Engineer: The target is ribonuclease VapC from Prosthecobacter: MVLADTNVWVDFLKGKNSDQRLGQMLWAGEIVTHWIVIGELAVGGLANRGQFLSDLRELERVEAATERESLVLIENRKLYGRGIRWNDVQLLASCLIHHVPLWTHDRRLHDAAMELGCAWQG

The starting nanobody, numbered sequentially, is: QVQLVESGGGLVQAGGSLRLSCVVSGSTLSNYMMGWYRQAPGKQRELVAAILMSDSTYYVDSVKGRFTISKDNAKKTVYLQMNSLKPEDTADYFCNLKELRHPSDQVWGQGTQVTVSS

The predicted pose of the binder on its target:
């Protein structure tokens, strides 16, 4: 089970994903979602919006880390000043607590996930 | 109970075309992913094409540009248009349906044989 970050979903929805890996993993039931990823997609320009959001809500979710857990992670692992956003930290914290690999197309977030031992490596 | 019935298989010469159909009964197509698998003799079953979330499509590289998956929600039917057929496309073709909520609870059709002669 792998948590796909918002940018992975955006690249999938644009079509023409050369490796088609998200599609293969969706078909295999290997993708989980997160309320932050759902929210970030929901504020975007979505084609077939009603059906897409309904489909996202059917997927298994990673339980979100609390505010406190996320703030503790920033301090203990020195995640500040690196271009890592608050929403990204919440994904990292959720993935660490629940032992779920994080898949992202953002190099900075991927490097942080590698350091923490929760990066999905393909 | 959801049931899948395939049709449209047969014998065709290389370079020819076939259109497979999969009729779904007992449900609508919404909230499902639909796919076509194939299995050649002595080989493992492989996913060939799928209609995924938000009607996005997937194709295995060996059929990309030659095969097209589509659906008709009103007829509750999924199609596989197979063009430029090659002898290596010879297989039993199976329709498969998966719920997003319960992807392990999949439904299979009985299969339809496609034979491509050289």
């Amino acid at each position: 089970m792998v948590l796909a970050d918002t940018n992975v979903w955006v690249d999938f929805l644009k079509g023409k994903n050369s490796d088609q890996r998200l599609g293969q993993m969706l078909w295999a039931g290997e993708i989980v979602t997160h309320w932050i990823v759902i929210g970030e997609l929901a504020v975007g320009g979505l084609a077939n919006r009603g059906q897409f959001l309904s489909d996202l809500r059917e997927l298994e979710r990673v339980e979100a880390a609390t505010e406190r857990e996320s703030l503790v992670l920033i301090e203990n692992r020195k995640l500040y000043g690196r271009g890592i956003r608050w929403n990204d930290v919440q994904l990292l914290a959720s993935c660490l607590i629940h032992h779920v690999p994080l898949w992202t197309h953002d190099r900075r977030l991927h490097d942080a996930a590698m350091e923490l031992g929760c990066a999905w490596q393909g | 109970q959801v049931q899948l019935v395939e049709s449209g298989g047969g014998l065709v010469q290389a370079g020819g075309s076939l259109r497979l159909s999969c009729v779904v009964s007992g449900s609508t197509l919404s909230n499902y992913m639909m796919g076509w698998y194939r299995q050649a003799p002595g080989k493992q079953r492989e996913l060939v094409a799928a209609i995924l979330m938000s009607d996005s499509t997937y194709y295995v590289d060996s059929v990309k540009g030659r095969f097209t998956i589509s659906k008709d929600n009103a007829k509750k039917t999924v199609y596989l248009q197979m063009n430029s057929l090659k002898p290596e496309d010879t297989a039993d073709y199976f329709c498969n349906l998966k719920e997003l909520r319960h992807p392990s609870d999949q439904v299979w059709g009985q299969g339809t044989q496609v034979t491509v002669s050289s």

Analyst: The structures and binding effects, however plausible, are computed predictions, not measurements.

Engineer: If S54W, Y58K and Y59F went into the binder, would the complex be more or less stable?

Analyst: About equally stable, by prediction, so the start remains the working design. In CDR2, W54 keeps serine's contact with target F52 and adds L13, while positions 58 and 59 lose their hydrogen bonds to target Q24 and Q20. Gains and losses may cancel.

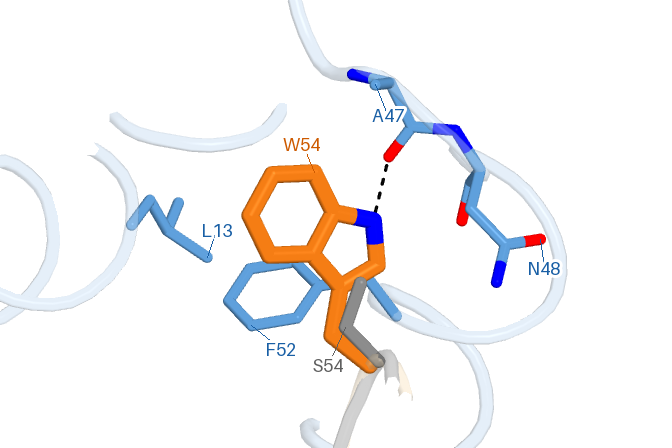
S54W beside target L13, A47, N48 and F52, with the old side chain gray, the new one orange and target residues blue. Each close-up shows one of several predicted models, with close polar atoms joined by dashes; some don't hold up in repeat predictions, and the text doesn't count them.

Engineer: Say what G35V and L100S do to the interaction.

Analyst: They are predicted to loosen it greatly, leaving no reliable pose. Binder G35 lies at the fringe of target W27, and L100 in CDR3 rests against target D55. Valine may crowd the first site, or serine may leave the second underfilled.

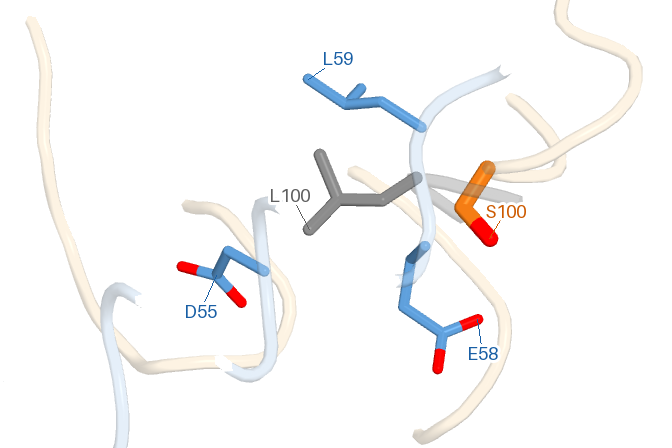
L100S with target D55, E58 and L59.

Engineer: Would you expect M53L and L100I to help the binder engage?

Analyst: Yes, they should help, and this becomes the working design. Leucine keeps target W9, D55 and L59, though methionine also reached L26, F52 and L56. Isoleucine extends position 100 from target D55 to E58 and L59. Branched hydrophobic side chains may fit this helical surface better, but neither replacement is isolated.

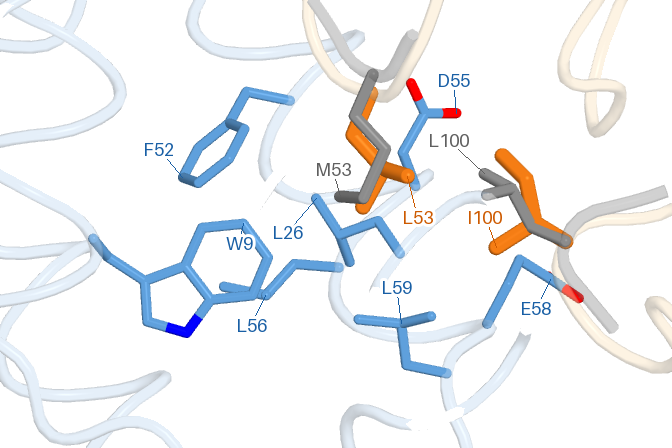
M53L and L100I among target W9, L26, F52, D55, L56, E58 and L59.

Engineer: What's the binding outcome of L52N, L53D and S56R?

Analyst: A large predicted reduction, with no dependable placement. In the working design, these CDR2 positions cover target F12, G23, W27, W9 and L59. Polar and charged groups probably pay to shed water there, and aspartate at 53 would also face the target's acidic D55.

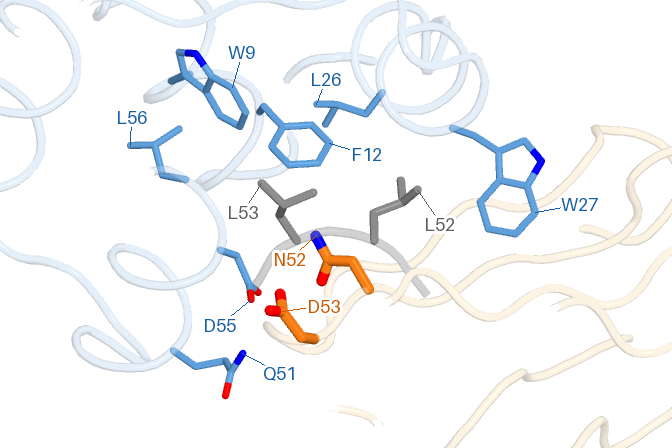
L53D and L52N, overlaid on the earlier pose, near target W9, F12, W27 and D55.

Engineer: With N31K and K98L, is the complex more or less stable?

Analyst: Much less stable in the model, and its arrangement is uncertain. Binder N31 in CDR1 touches target E58, while K98 lies against target W27 and hydrogen-bonds to its backbone. Leucine cannot supply that side-chain bond, which may contribute.

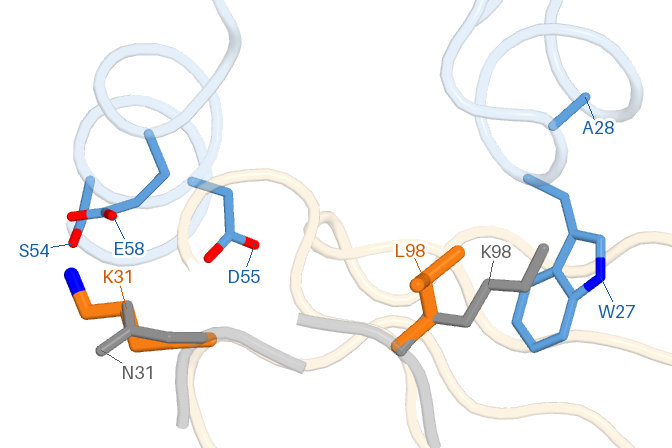
K98L and N31K, overlaid on the earlier pose, near target W27, A28, D55 and E58.

Engineer: What do L52A and S54D do to the interaction?

Analyst: They are expected to loosen it severely; no convincing complex emerges. Alanine is probably too short to span target F12, G23 and W27 as leucine does. Aspartate also brings negative charge where serine's backbone bonds to target D55.

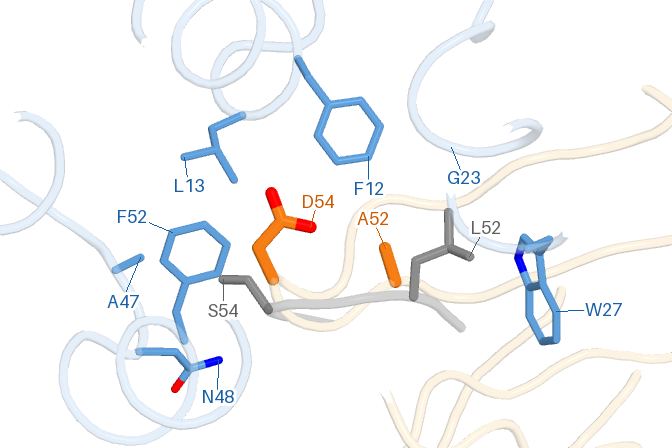
S54D and L52A near target F12, G23, W27, N48 and F52.

Engineer: Should G35W and S54L help engagement?

Analyst: No, they should hinder it badly, and the pose is unresolved. Tryptophan may not fit where glycine skirts target W27. Leucine replaces serine beside target F52, but a variant with bulkier W54 holds level, so I suspect position 35 more.

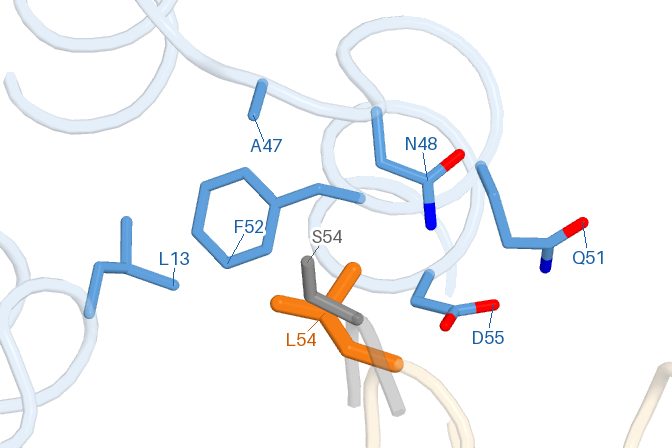
S54L near target L13, N48, F52 and D55.

Engineer: What's the outcome of N31V and R101E?

Analyst: A steep predicted reduction, without a trustworthy pose. Both original residues touch target E58, and binder R101 forms a salt bridge with it. Reversing that charge probably turns attraction into repulsion, although valine's share is unknown.

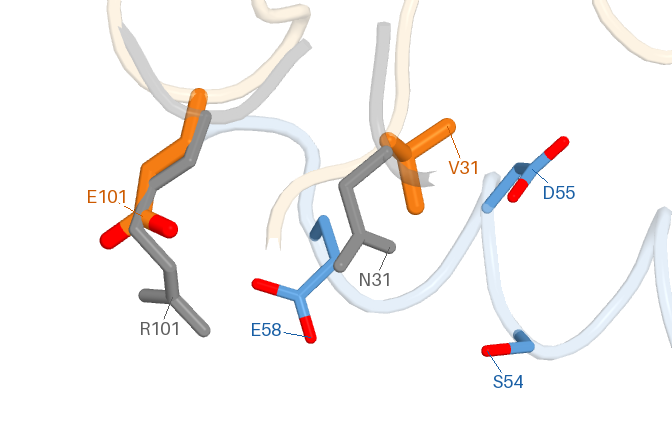
N31V and R101E near target S54, D55 and E58.

Engineer: Would N31L and Y58L make the complex more or less stable?

Analyst: Less stable, as computed. Binder position 31 lets go of target E58. Leucine at 58 keeps target Q20 and Q24 and adds G23, but lacks tyrosine's hydrogen bond to Q24. Either loss could matter.

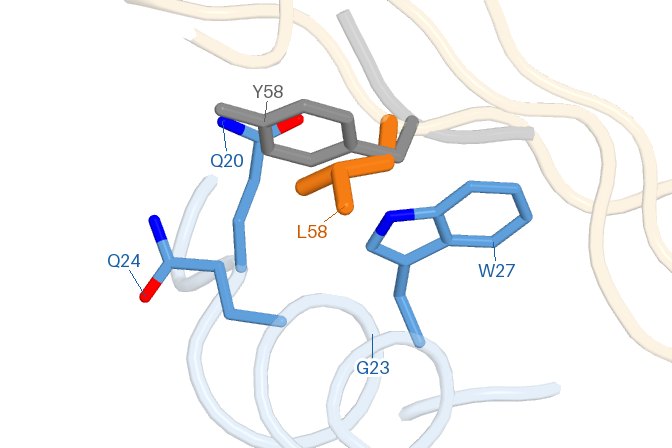
Y58L with target Q20, G23, Q24 and W27.

Engineer: Say what M34L, S56V and Y58L do to the interaction.

Analyst: They tighten it in the prediction, and all three enter the working design. Valine offers target F12 a more hydrophobic partner than serine, L58 still lies against target Q20 and Q24, and position 34 remains peripheral. Tyrosine's hydrogen bond is apparently dispensable, which casts suspicion on N31L in the previous variant.

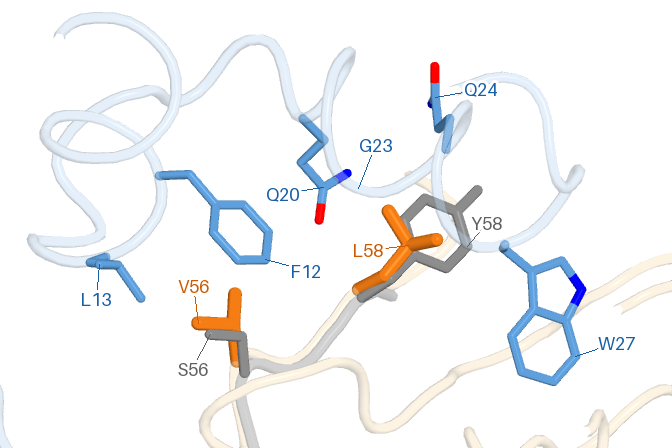
Y58L and S56V near target F12, L13, Q20 and Q24.

Engineer: Would you expect L53K and N96Y to help?

Analyst: No, they should strongly hinder engagement. Lysine forms salt bridges with target D55 and E58 but abandons W9, F52 and L59. Tyrosine presses on target W27, which asparagine only grazed, while binder L52 loses G23 and W27. The new charge pairs seem poor compensation for that hydrophobic packing.

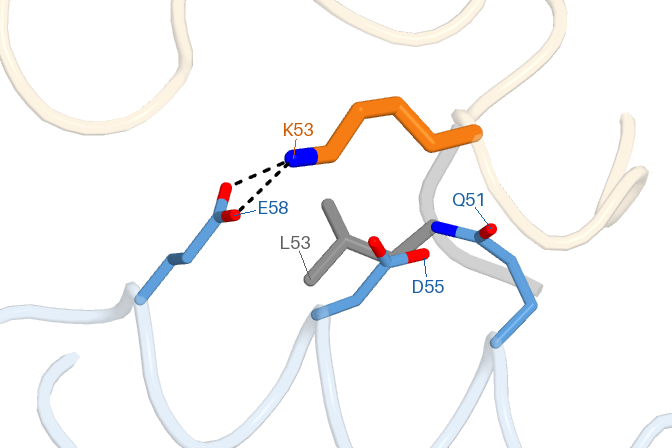
L53K with target Q51, D55 and E58, the old binder overlaid on the new pose.

Engineer: What's the binding outcome of S54G and H102N?

Analyst: A predicted improvement, giving a new working design. Position 54 trades contact with target F52 for backbone hydrogen bonds to target N48 and D55, perhaps because glycine lets the loop turn more freely. Position 102 has no persistent target contact either way, though an indirect effect is possible.

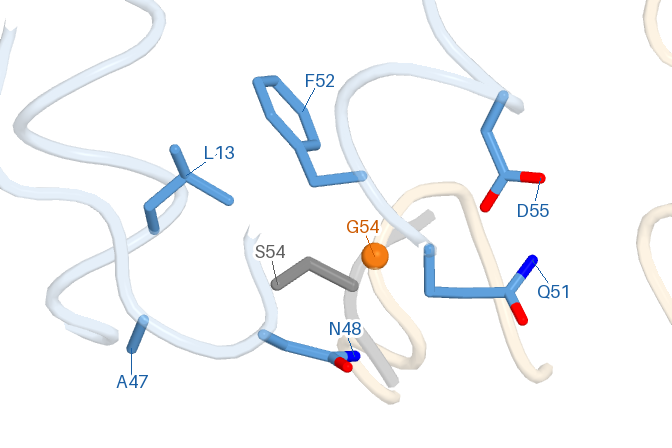
S54G near target N48, Q51, F52 and D55.

Engineer: If L53V, V56P and N96F went in, would the complex be more or less stable?

Analyst: Far less stable, by prediction. Valine keeps target W9, F52 and D55 and adds L26, proline keeps F12 but loses L13, and phenylalanine moves against target W27. These contacts hardly explain the drop; proline may strain CDR2, or the ring at 96 may crowd its neighbours.

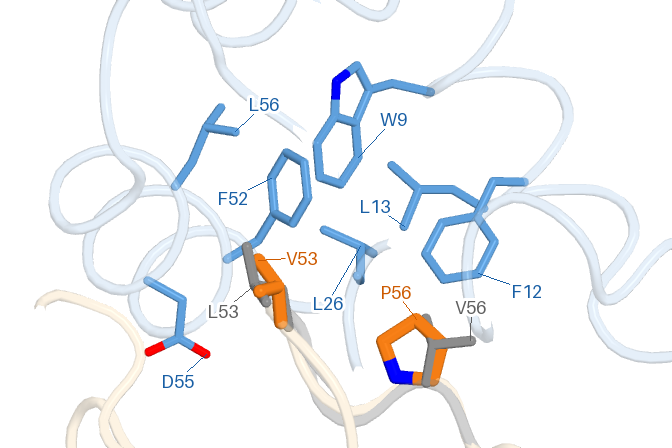
L53V and V56P near target W9, F12, L13, L26 and F52.

Engineer: What do G35Y, A50V and L58K do to the interaction?

Analyst: They loosen it greatly in the model. Tyrosine reaches target W27, but binder positions 33, 47, 50 and 52 all lose it, suggesting that added bulk displaces the ring. Lysine also gives up leucine's packing against target Q20 and Q24.

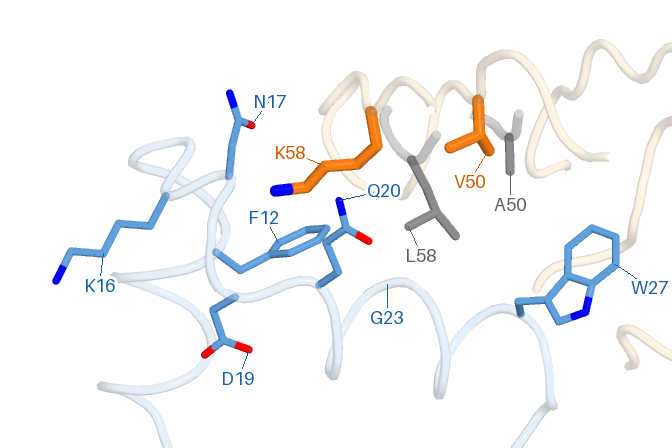
L58K and A50V near target F12, K16, Q20 and W27.

Engineer: Should A50V and T57Y help the binder engage?

Analyst: No, they should hinder it considerably. Valine touches target W27 as alanine does. Tyrosine loses threonine's faint contact with target Q20, and binder Y59 loses its backbone bond to Q20. The CDR2 strand may shift, though the contacts only partly explain so large a loss.

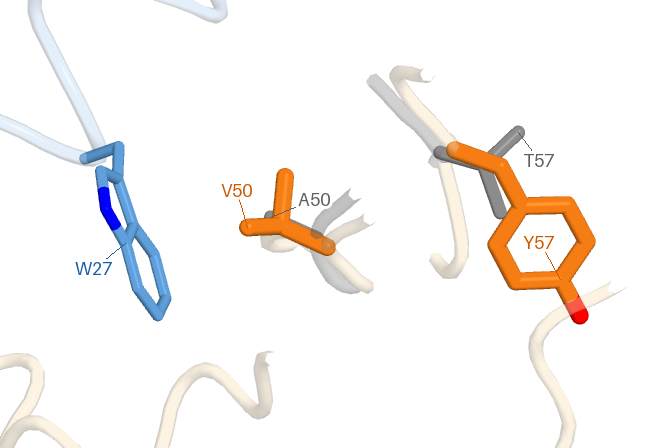
A50V and T57Y with target W27.

Engineer: What's the outcome of L52F and G54R?

Analyst: A large computed reduction. Phenylalanine keeps target G23 and W27 but exchanges F12 for L26. Arginine touches target A47, N48 and F52 and bonds to A47's backbone, yet glycine's two backbone bonds disappear. Both sites may prefer the smaller residue here.

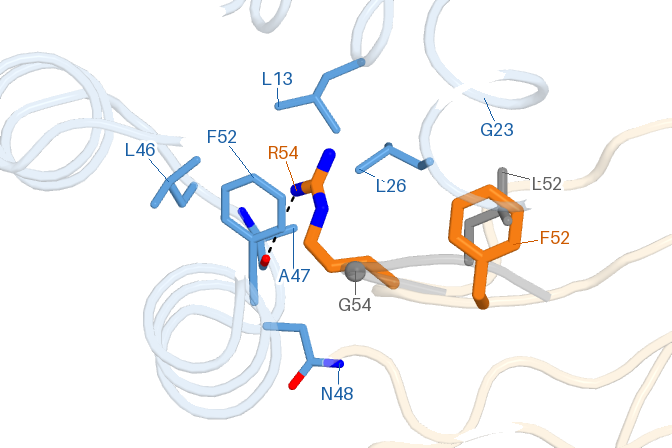
G54R and L52F near target G23, L26, A47, N48 and F52.

Engineer: With binder replacements L34A, D55E and L58F, is the complex more or less stable?

Analyst: Less stable, the prediction says. Previously marginal, position 55 now bonds to target N48 and touches Q51, while phenylalanine adds target G23 to Q20 and Q24. Those gains don't explain the decline. Position 34 stays peripheral, but it usually points into a nanobody's core, where alanine might weaken CDR1's support.

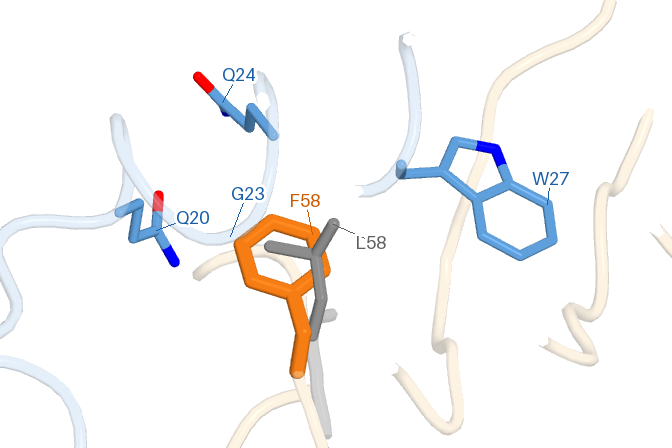
L58F with target Q20, G23, Q24 and W27.

Engineer: Say what V56T and I100A do to the interaction.

Analyst: They are predicted to loosen it sharply. Threonine keeps target F12 but loses L13. Alanine merely brushes target E58 and L59, where isoleucine covers both and D55. Reduced hydrophobic coverage is the likely cost.

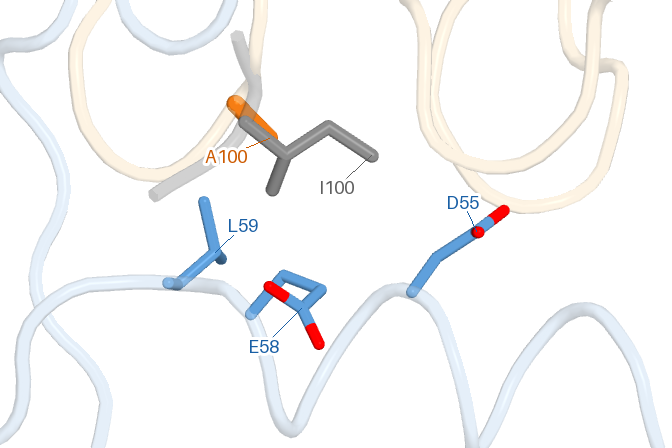
I100A with target D55, E58 and L59.

Engineer: Would you expect L52E, Y59T and K98I to help?

Analyst: No, they should hinder engagement greatly. Glutamate bonds to target W27's backbone but stops packing against W27 and F12. Isoleucine still touches W27 without lysine's hydrogen bond. Threonine preserves the backbone bond to target Q20, so the other two replacements look more responsible.

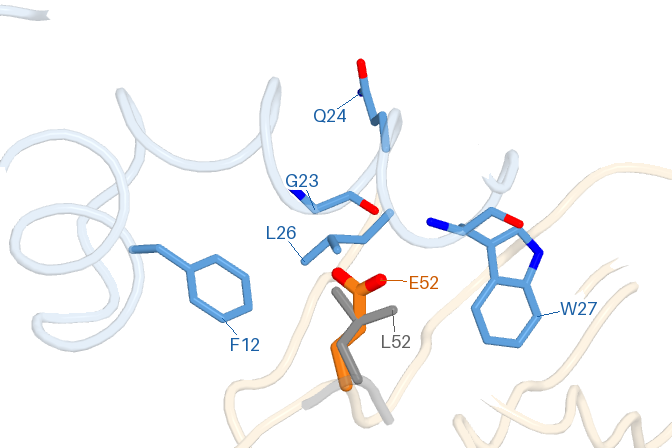
L52E near target F12, G23, Q24, L26 and W27.

Engineer: Which design comes out best overall?

Analyst: The one carrying M34L, M53L, S54G, S56V, Y58L, L100I and H102N, predicted to bind far better than the start, with a confidently modelled interface: QVQLVESGGGLVQAGGSLRLSCVVSGSTLSNYMLGWYRQAPGKQRELVAAILLGDVTLYVDSVKGRFTISKDNAKKTVYLQMNSLKPEDTADYFCNLKEIRNPSDQVWGQGTQVTVSS

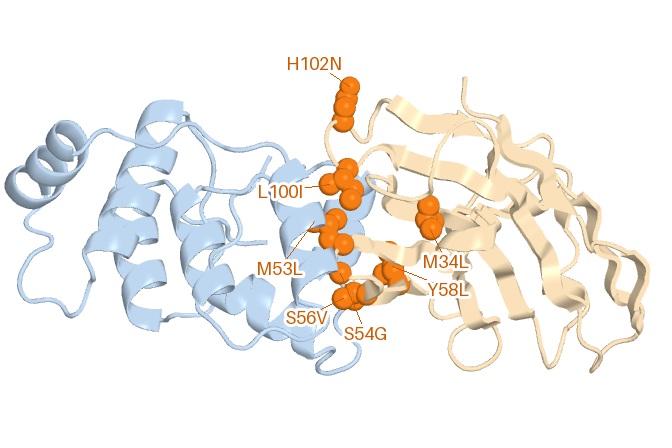
The final complex, target pale blue and binder pale orange, with side chains that differ from the start as orange spheres.

Engineer: What does this target want from a binder?

Analyst: The predictions favor a close hydrophobic fit around target W27, made by binder M33, Y37, L47, A50, L52 and K98, with hydrogen bonds from Y37 and K98. They favor aliphatic side chains nearby: L53 against target W9 and F52, V56 against F12 and L13, L58 against Q20 and Q24, and I100 against D55, E58 and L59. Binder G54 and Y59 add backbone bonds, and positive R101 pairs with target E58.

Since replacements come in groups, the warnings are inferences: avoid bulk at binder positions 35, 50 and 96, charge at 52 and 53, shrinking 100, and losing K98 or R101. Extra contacts seem to offer little when they disturb the packing around target W27.